Side-chain swaps in a nanobody designed against a Legionella quinlivanii peptide synthase

Target, the peptide synthase or possibly one domain of it: MNTQQFNTLIADEEIPDGLIDSLQKCWLELFNSTSIDLNESFFHLGADSITVLKLLFRIQQQFGIRLVFRDIFENPTINLQAHLIKCKTHELS

Starting nanobody (VHH), numbered sequentially along the chain: QVQLVESGGGLVQAGGSLRLSCAVSGRTSSDSVFGWFRQAPGKEREFVAGIFRSDGYTYVADSAKGRFTISRDNAKNSVYLQMDSLKPEDTALYYCAALELSIHEDLPWEELFQYWGQGTQVTVSS

In silico complex, binder last:
């Protein structure tokens, strides 16, 4: 396996574009914002425990995935959460 | 510490409407969430709608979206579920529930609801 084939295999594990867009929309609505960097921390935006709970509701509605508080604490960015949601979706199917 | 009493259930024809009420008594924090759940015979209890006490943020499950509206009256300490365009599939025992937010990092959010009413029956005939 050469380096280009290895990079292709890593790219095949990337998050679908629709998932990131949907998750970003959830964040934009929660923070009433027009733009949030995909690597910005949920907590640096001023989120508290109530905001986390709202996000858990939104993720379950949007993706059918039941996350817990620890999942958000450990995955505080859109990119990290999108990866987690993808992994959880594969586990359920 | 928190008591919840539902009312407003009954028998209604498909396409009809009902408004459920939940009287909340006892001490609740600004971090409380009130919710409606339902359980049809032989099925697991499912979330229907929720409302945050602090700012009135609401969330409605997909099965009820566009048909059900949750609201509250802080002065009367009551929570309401307006149910329109009712279907036979909405037949269930409807529970009012309250979540007093306390961080349980590994519990699903539905399991954080600690206080439950006894339920009010909604029966939708075809």
């Amino acid at each position: 396996m050469n380096t280009q084939q290895f990079n292709t295999l890593i790219a095949d594990e990337e998050i679908p574009d629709g998932l990131i867009d949907s998750l970003q929309k959830c964040w934009l609505e929660l923070f009433n914002s027009t733009s949030i960097d995909l690597n910005e921390s949920f907590f640096h935006l001023g989120a508290d425990s109530i905001t986390v709970l709202k996000l858990l509701f939104r993720i379950q509605q949007q993706f059918g995935i039941r996350l817990v508080f620890r999942d958000i604490f450990e995955n505080p960015t859109i990119n990290l959460q999108a990866h987690l949601i993808k992994c959880k979706t594969h586990e359920l199917s | 510490q928190v008591q919840l009493v539902e009312s407003g259930g009954g028998l209604v024809q498909a396409g009809g409407s009902l408004r459920l009420s939940c009287a909340v008594s006892g001490r609740t924090s600004s971090d409380s969430v009130f919710g409606w759940f339902r359980q049809a015979p032989g099925k697991e209890r499912e979330f229907v709608a929720g409302i945050f006490r602090s700012d009135g943020y609401t969330y409605v499950a997909d099965s009820a979206k566009g048909r059900f509206t949750i609201s509250r009256d802080n002065a009367k300490n009551s929570v309401y579920l307006q149910m329109d365009s009712l279907k036979p599939e909405d037949t269930a025992l409807y529970y009012c529930a309250a979540l007093e937010l306390s961080i349980h990092e590994d519990l699903p959010w539905e399991e954080l609801f600690q206080y439950w009413g006894q339920g009010t029956q909604v029966t939708v005939s075809s």

All structures and reported effects on binding come from computation, not experiment.

Mutant 1. For the Phe52Trp variant, predicted binding to the target deteriorates relative to the starting design. In CDR2, Phe52 lies against target Ile50, Leu53, Lys54 and Phe57, and the larger indole reaches the same residues. Framework residue Phe47 gains contact with target Phe57, but binder Trp109 loses target Leu53. The extra bulk may disturb neighboring side chains while finding no new partner of its own.

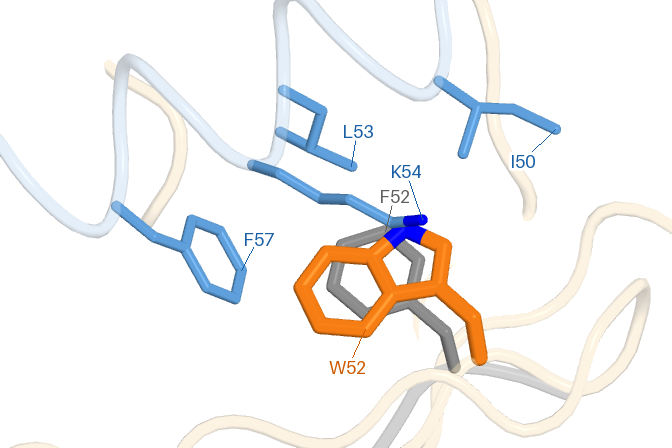
Phe52Trp beside target Ile50, Leu53, Lys54 and Phe57, with the old side chain gray, the new one orange and target residues blue. The close-ups each come from a single predicted structure, whose polar contacts are dashed; the description keeps to bonds found in a majority of the models.

Mutant 2. Glu105Leu/Trp109Leu/Glu110Phe, all in CDR3, gives a predicted gain in affinity. Leu105 gives up a salt bridge to target Arg70 but keeps the backbone hydrogen bonds to target Phe69 and Arg70, and still rests on Arg70 and Phe73. Leu109 touches target Leu56 instead of Leu53 and stays against Phe57 and Gln60, without the tryptophan's hydrogen bond to Gln60. Phe110 replaces a hydrogen bond to target Gln60 and a salt bridge to Arg66 with packing against both and against Phe57.

Elsewhere, binder Val33 and Phe47 meet target Phe57, and binder Tyr59 leaves target Gln61 and hydrogen-bonds to the backbone of Lys54. Nonpolar burial appears to outweigh the lost polar bonds, although no single swap can be credited. This mutant becomes the parent sequence.

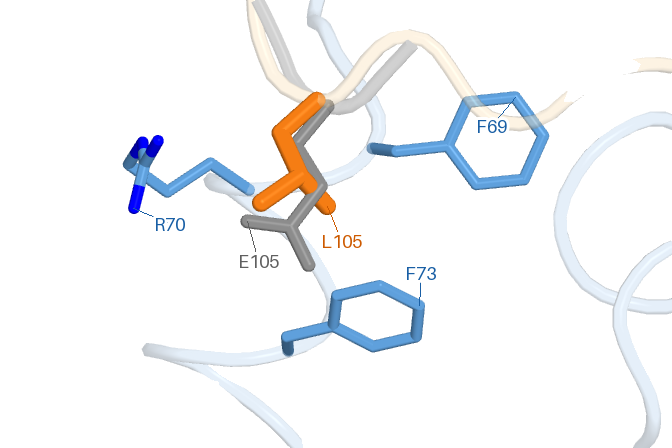
Glu105Leu with target Phe69, Arg70 and Phe73.

Mutant 3. The Tyr57Phe variant is predicted to bind about as well as the parent sequence. Removing the hydroxyl from this CDR2 residue removes a hydrogen bond to target Arg58, while the ring stays against target Lys54. That bond seems to add little net benefit, and Tyr57 is retained.

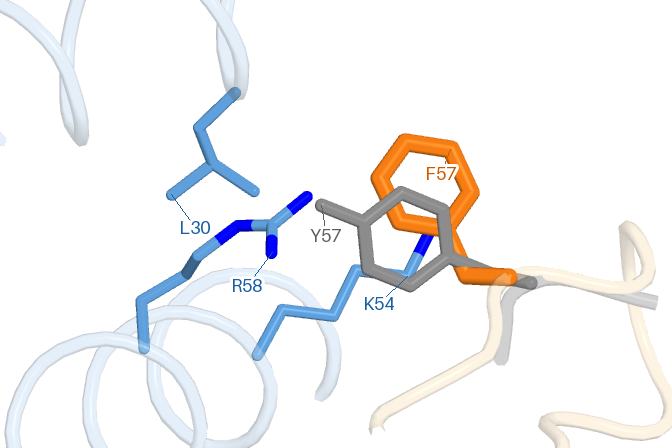
Tyr57Phe with target Leu30, Lys54 and Arg58.

Mutant 4. Modelled binding deteriorates sharply after Phe52Trp/Tyr57Asp/Leu112Thr. Trp52 lacks the phenylalanine's contact with target Phe57. Asp57 forms a salt bridge to target Lys54 but loses the hydrogen bond to Arg58, and Thr112 in CDR3 no longer reaches target Phe69. Binder Asp31 also leaves target Ile50, and binder Tyr59 shifts from target Lys54 to Gln61. The new charge pair evidently does not offset these losses. Phe52Trp is unfavorable alone in mutant 1, but each swap's share here is unknown.

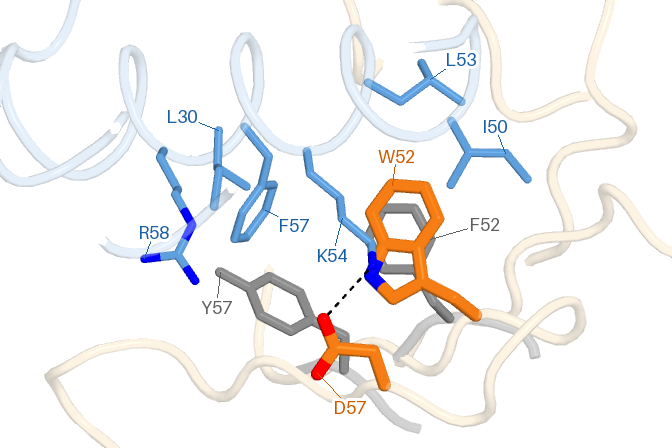
Phe52Trp and Tyr57Asp with target Leu30, Ile50, Leu53, Lys54, Phe57 and Arg58.

Mutant 5. The sequence containing Ile103Leu is expected to bind with essentially unchanged tightness. Ile103 in CDR3 touches target Phe69, and leucine touches both Phe69 and Phe73. The isomers are similarly hydrophobic, and the added contact brings no clear advantage, so the parent sequence stands.

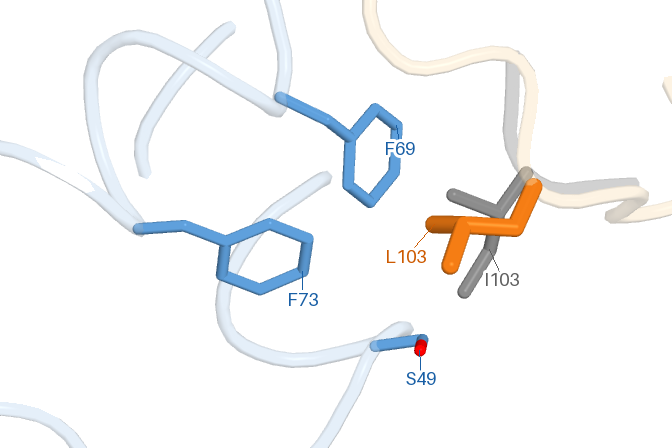
Ile103Leu with target Ser49, Phe69 and Phe73.

Mutant 6. In silico, Leu107Ile/Leu112Val/Phe113Met should greatly lower affinity. In the parent CDR3, Leu107 only grazes target Val68, Leu112 lies against target Phe69, and Phe113 against target Phe57. The mutant cannot be placed on the target reliably, so its contacts are unknown. Although all three swaps preserve hydrophobicity, new branching and the loss of a ring may alter how the loop packs.

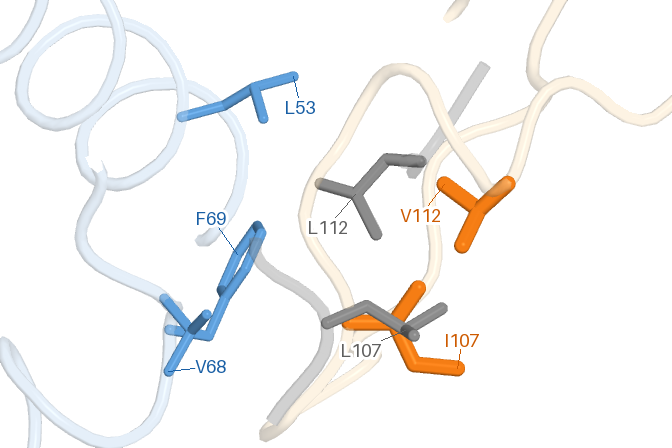
Leu112Val and Leu107Ile with target Leu53, Val68 and Phe69.

Mutant 7. For the Asp106Gly variant, predicted binding weakens. Asp106 in CDR3 lies against target Arg70 and forms a salt bridge with it, whereas glycine merely brushes target Val68 and Arg70. Loss of the charge pair is a plausible cause, and glycine may also make the loop more flexible. Asp106 is kept.

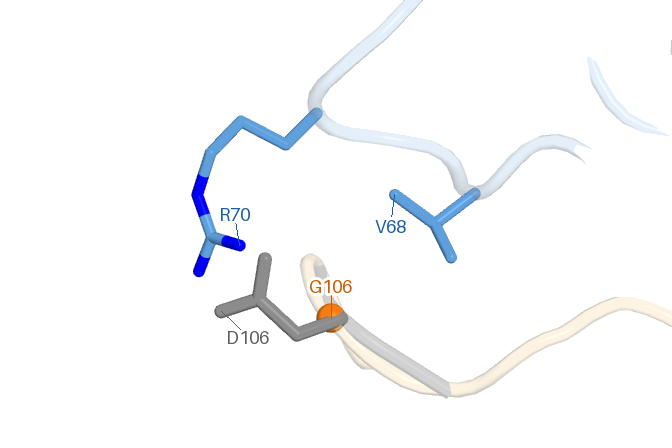
Asp106Gly with target Val68 and Arg70.

Mutant 8. Leu109Phe gives a large predicted loss of affinity. Leucine fits against target Leu56, Phe57 and Gln60; the ring keeps only Phe57 of these and picks up Leu53. Binder Tyr59 again moves from target Lys54 to Gln61, and binder Leu112 loses target Phe69. Size alone is an unlikely explanation, since the starting design accommodates tryptophan here. The rigid ring more probably fits poorly in the revised CDR3 and shifts its surroundings.

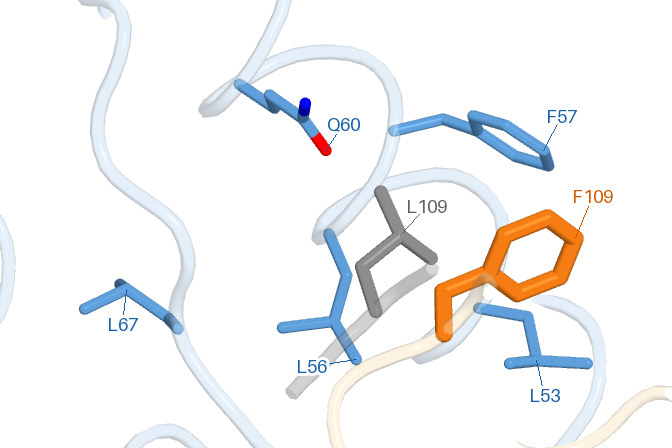
Leu109Phe with target Leu53, Leu56, Phe57, Gln60 and Leu67.

Mutant 9. The Ile103Ser variant is likely, by computation, to bind about as strongly as the parent sequence. Serine makes no stable contact with the target, but binder Leu105 now touches target Phe69, the isoleucine's former partner. Together with mutant 5, this suggests that the side chain at 103 matters little, perhaps because a neighbor can compensate. Ile103 stays.

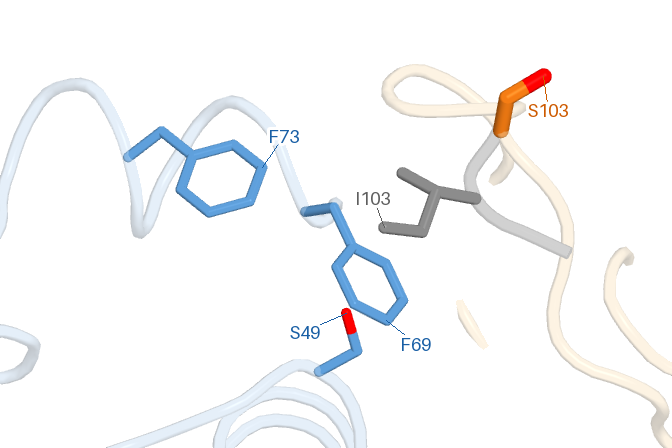
Ile103Ser with target Ser49, Phe69 and Phe73.

Mutant 10. Predicted binding falls steeply after Leu112Pro. Leucine contacts target Phe69, while the proline mutant yields no dependable model of the complex. Proline restricts the backbone and has no amide hydrogen, so it may distort CDR3 as well as remove the leucine's packing. Mutants 4 and 6 also replace Leu112 and fare badly, but only this one isolates the position.

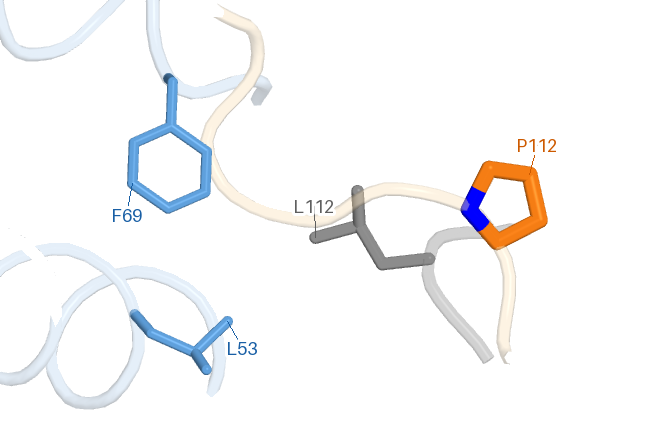
Leu112Pro, laid onto the parent's pose, with target Leu53 and Phe69.

Mutant 11. The sequence containing Tyr59Ser is predicted to bind more tightly. Tyr59 in CDR2 spans target Lys54, Phe57 and Arg58 and hydrogen-bonds to the Lys54 backbone. Serine keeps the Phe57 contact and hydrogen-bonds to target Gln61 instead, while binder Tyr57 gains contact with target Leu30. A small polar residue may let CDR2 settle more closely against the target's helices. This mutant becomes the parent sequence.

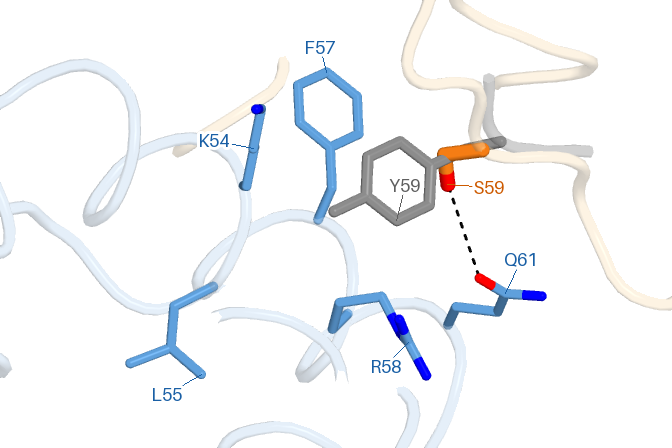
Tyr59Ser with target Lys54, Leu55, Phe57, Arg58 and Gln61.

Mutant 12. In silico, Leu109Met should lower affinity. Methionine touches the same target residues as leucine, namely Leu56, Phe57 and Gln60, and binder Ile103 gains target Ser49, so the contacts do not explain the decline. Leucine's compact, branched shape may suit the site better than either a flexible chain or the ring of mutant 8. Leu109 is retained.

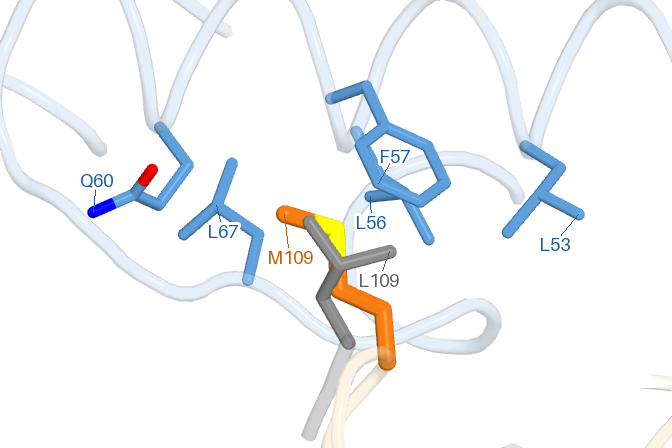
Leu109Met with target Leu53, Leu56, Phe57, Gln60 and Leu67.

Mutant 13. For the Glu100Gln variant, predicted binding remains much the same. Neither side chain makes a lasting contact with the target from this CDR3 position, which is consistent with its charge being unimportant. The swap is not carried forward.

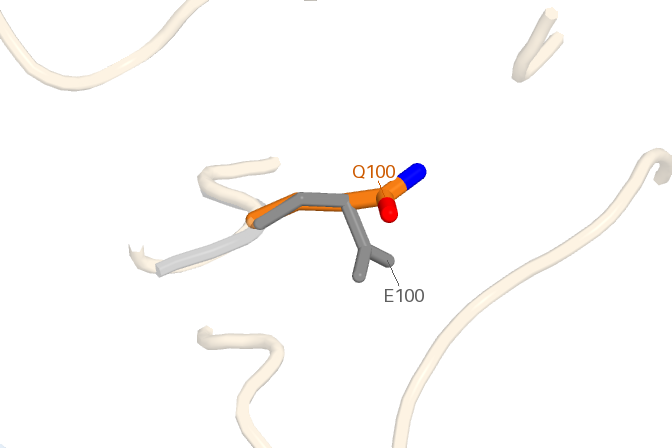
Glu100Gln, with no target residue close enough to be drawn.

Mutant 14. His104Phe/Pro108Met/Leu109Asn gives a severe predicted drop in affinity. In the parent CDR3, His104 only skims target Phe69 and Pro108 skims target Leu67 and Val68, whereas Leu109 is seated against target Leu56, Phe57 and Gln60. No trustworthy binding pose emerges for the mutant. A polar amide at the sensitive, largely nonpolar site of residue 109 is a reasonable suspect, but the other swaps may contribute.

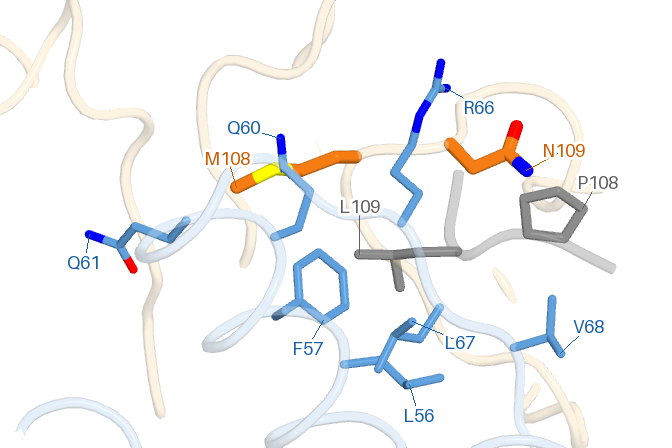
Leu109Asn and Pro108Met, laid onto the parent's pose, with target Leu56, Phe57, Gln60, Gln61, Arg66, Leu67 and Val68.

Mutant 15. The Asp31Tyr/Ser59Gly/Leu105Thr variant is expected to bind far more weakly than the parent sequence. Tyr31 in CDR1 loses the aspartate's contact with target Ile50. Gly59 cannot make serine's hydrogen bond to target Gln61 and scarcely reaches Phe57. Thr105 lacks the backbone hydrogen bonds to target Phe69 and Arg70 and the close packing on Arg70 and Phe73. Binder Leu109 also trades target Gln60 for Leu53, and binder Phe110 leaves target Arg66. All three loops lose contacts, so the effect cannot be assigned to one swap.

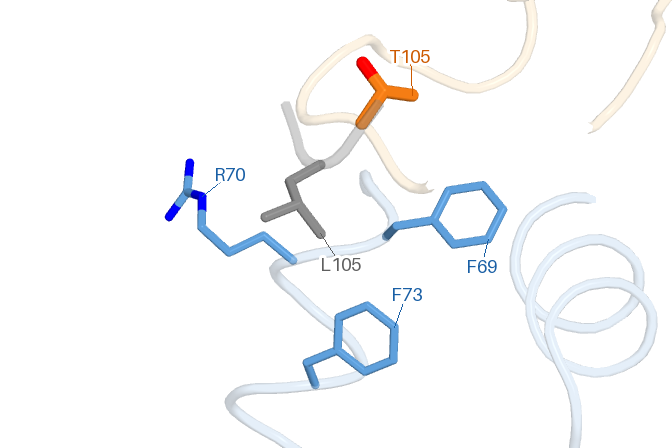
Leu105Thr with target Phe69, Arg70 and Phe73.

Mutant 16. Computed binding deteriorates markedly after Val33Leu. Val33 in CDR1 touches target Phe57, but the longer leucine holds no consistent target contact. Binder Phe52 also loses target Phe57, while binder Ile103 gains target Ser49. The space around the target's ring appears closely fitted, so one extra methylene may be enough to disrupt it. Val33 is kept.

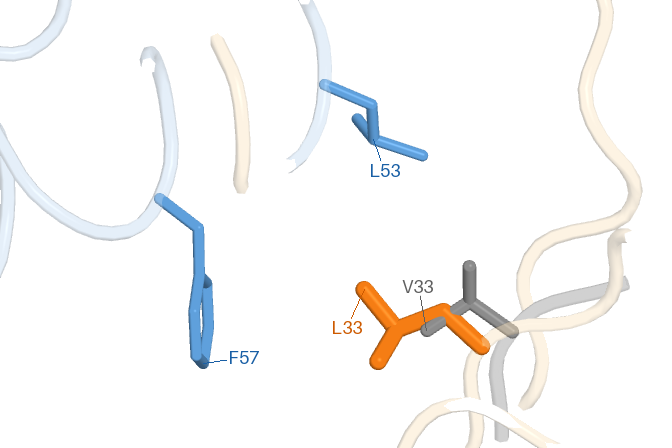
Val33Leu with target Leu53 and Phe57.

Mutant 17. The sequence containing Leu101Met is predicted to bind about as tightly as its parent. Both CDR3 side chains lie against target Ser49 and Ile50, and methionine touches Leu53 in place of Phe69. One nonpolar contact replaces another with no apparent net effect, and Leu101 remains.

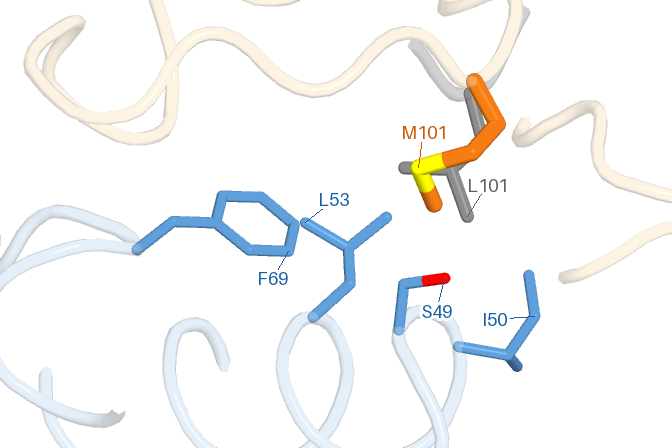
Leu101Met with target Ser49, Ile50, Leu53 and Phe69.

Mutant 18. In silico, Tyr57Trp/Leu101Asp/Pro108Ser should leave affinity roughly unaltered. Trp57 keeps target Lys54 and Arg58 and exchanges Leu30 for target Phe57. Asp101 gives up the leucine's packing, and Ser108, like proline, stays at the fringe of the target loop around Leu67. Binder Ile103 gains target Ser49, but binder Ser59 loses its bond to target Gln61 and binder Leu109 loses target Gln60. These positions may be tolerant, or gains and losses may cancel. The parent sequence stands.

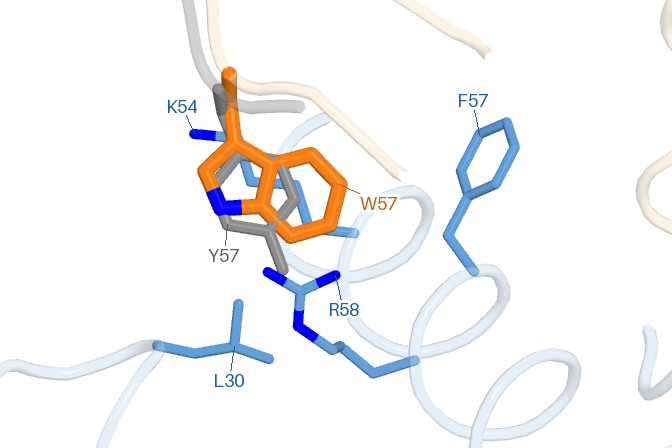
Tyr57Trp with target Leu30, Lys54, Phe57 and Arg58.

Mutant 19. For the Tyr57Phe variant of the current parent, predicted binding improves. Both rings lie against target Leu30, Lys54 and Arg58. Binder Thr58 gains a backbone hydrogen bond to target Arg58, while binder Val60 loses one to target Gln61. The same swap is neutral in mutant 3, where position 59 is tyrosine and the hydroxyl of Tyr57 bonds to target Arg58. With Ser59, the ring reaches target Leu30 and the hydroxyl has no such bond, so removing it may favor nonpolar packing. The swap is carried forward.

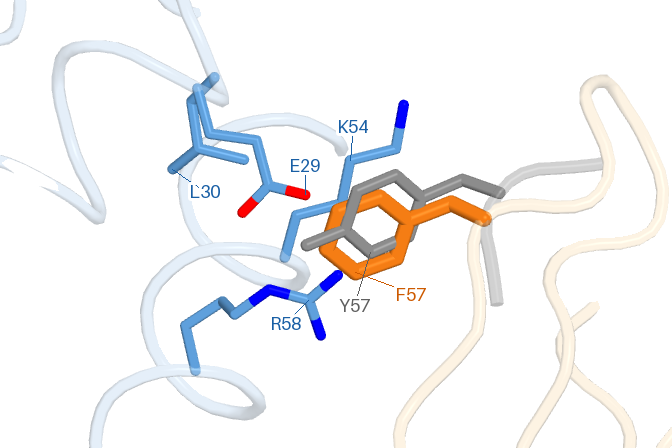
Tyr57Phe with target Glu29, Leu30, Lys54 and Arg58.

The best design overall is mutant 19, which differs from the start by Tyr57Phe/Tyr59Ser/Glu105Leu/Trp109Leu/Glu110Phe. It is predicted to bind far better than the starting nanobody, and its interface is modelled with confidence.

Final sequence: QVQLVESGGGLVQAGGSLRLSCAVSGRTSSDSVFGWFRQAPGKEREFVAGIFRSDGFTSVADSAKGRFTISRDNAKNSVYLQMDSLKPEDTALYYCAALELSIHLDLPLFELFQYWGQGTQVTVSS

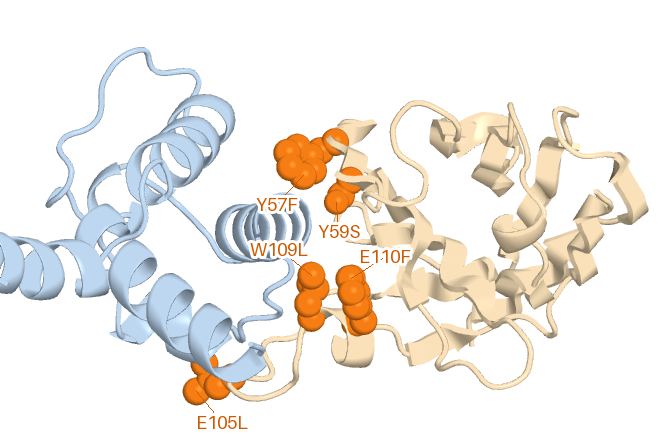
The final complex, with the target pale blue, the binder pale orange and side chains that differ from the start as orange spheres.

The predictions favor a closely fitted, mostly nonpolar surface around target Phe57, which is met by binder Val33, Phe47, Phe52, Ser59, Leu109 and Phe113. Valine is preferred to leucine at binder position 33, phenylalanine to tryptophan at 52, and leucine to phenylalanine or methionine at 109. In CDR2, they favor a small serine at 59, bonded to target Gln61, combined with phenylalanine at 57 against target Leu30, Lys54 and Arg58. Binder Asp55 forms a salt bridge to target Lys54, though it is never varied.

In CDR3, the favored arrangement pairs the backbone of Leu105 with target Phe69 and Arg70, sets an acidic Asp106 against that arginine, and lays Phe110 against target Gln60 and Arg66. Leu105, Leu109 and Phe110 enter the design as a set, so their separate shares of the gain are unresolved. Binder positions 100, 101 and 103 appear permissive. The predictions argue against added bulk at 33 or 52, loss of Asp106, and replacement of Leu109 or Leu112. Leu112 has no steady target contact in the final model, so its role may be to support the loop.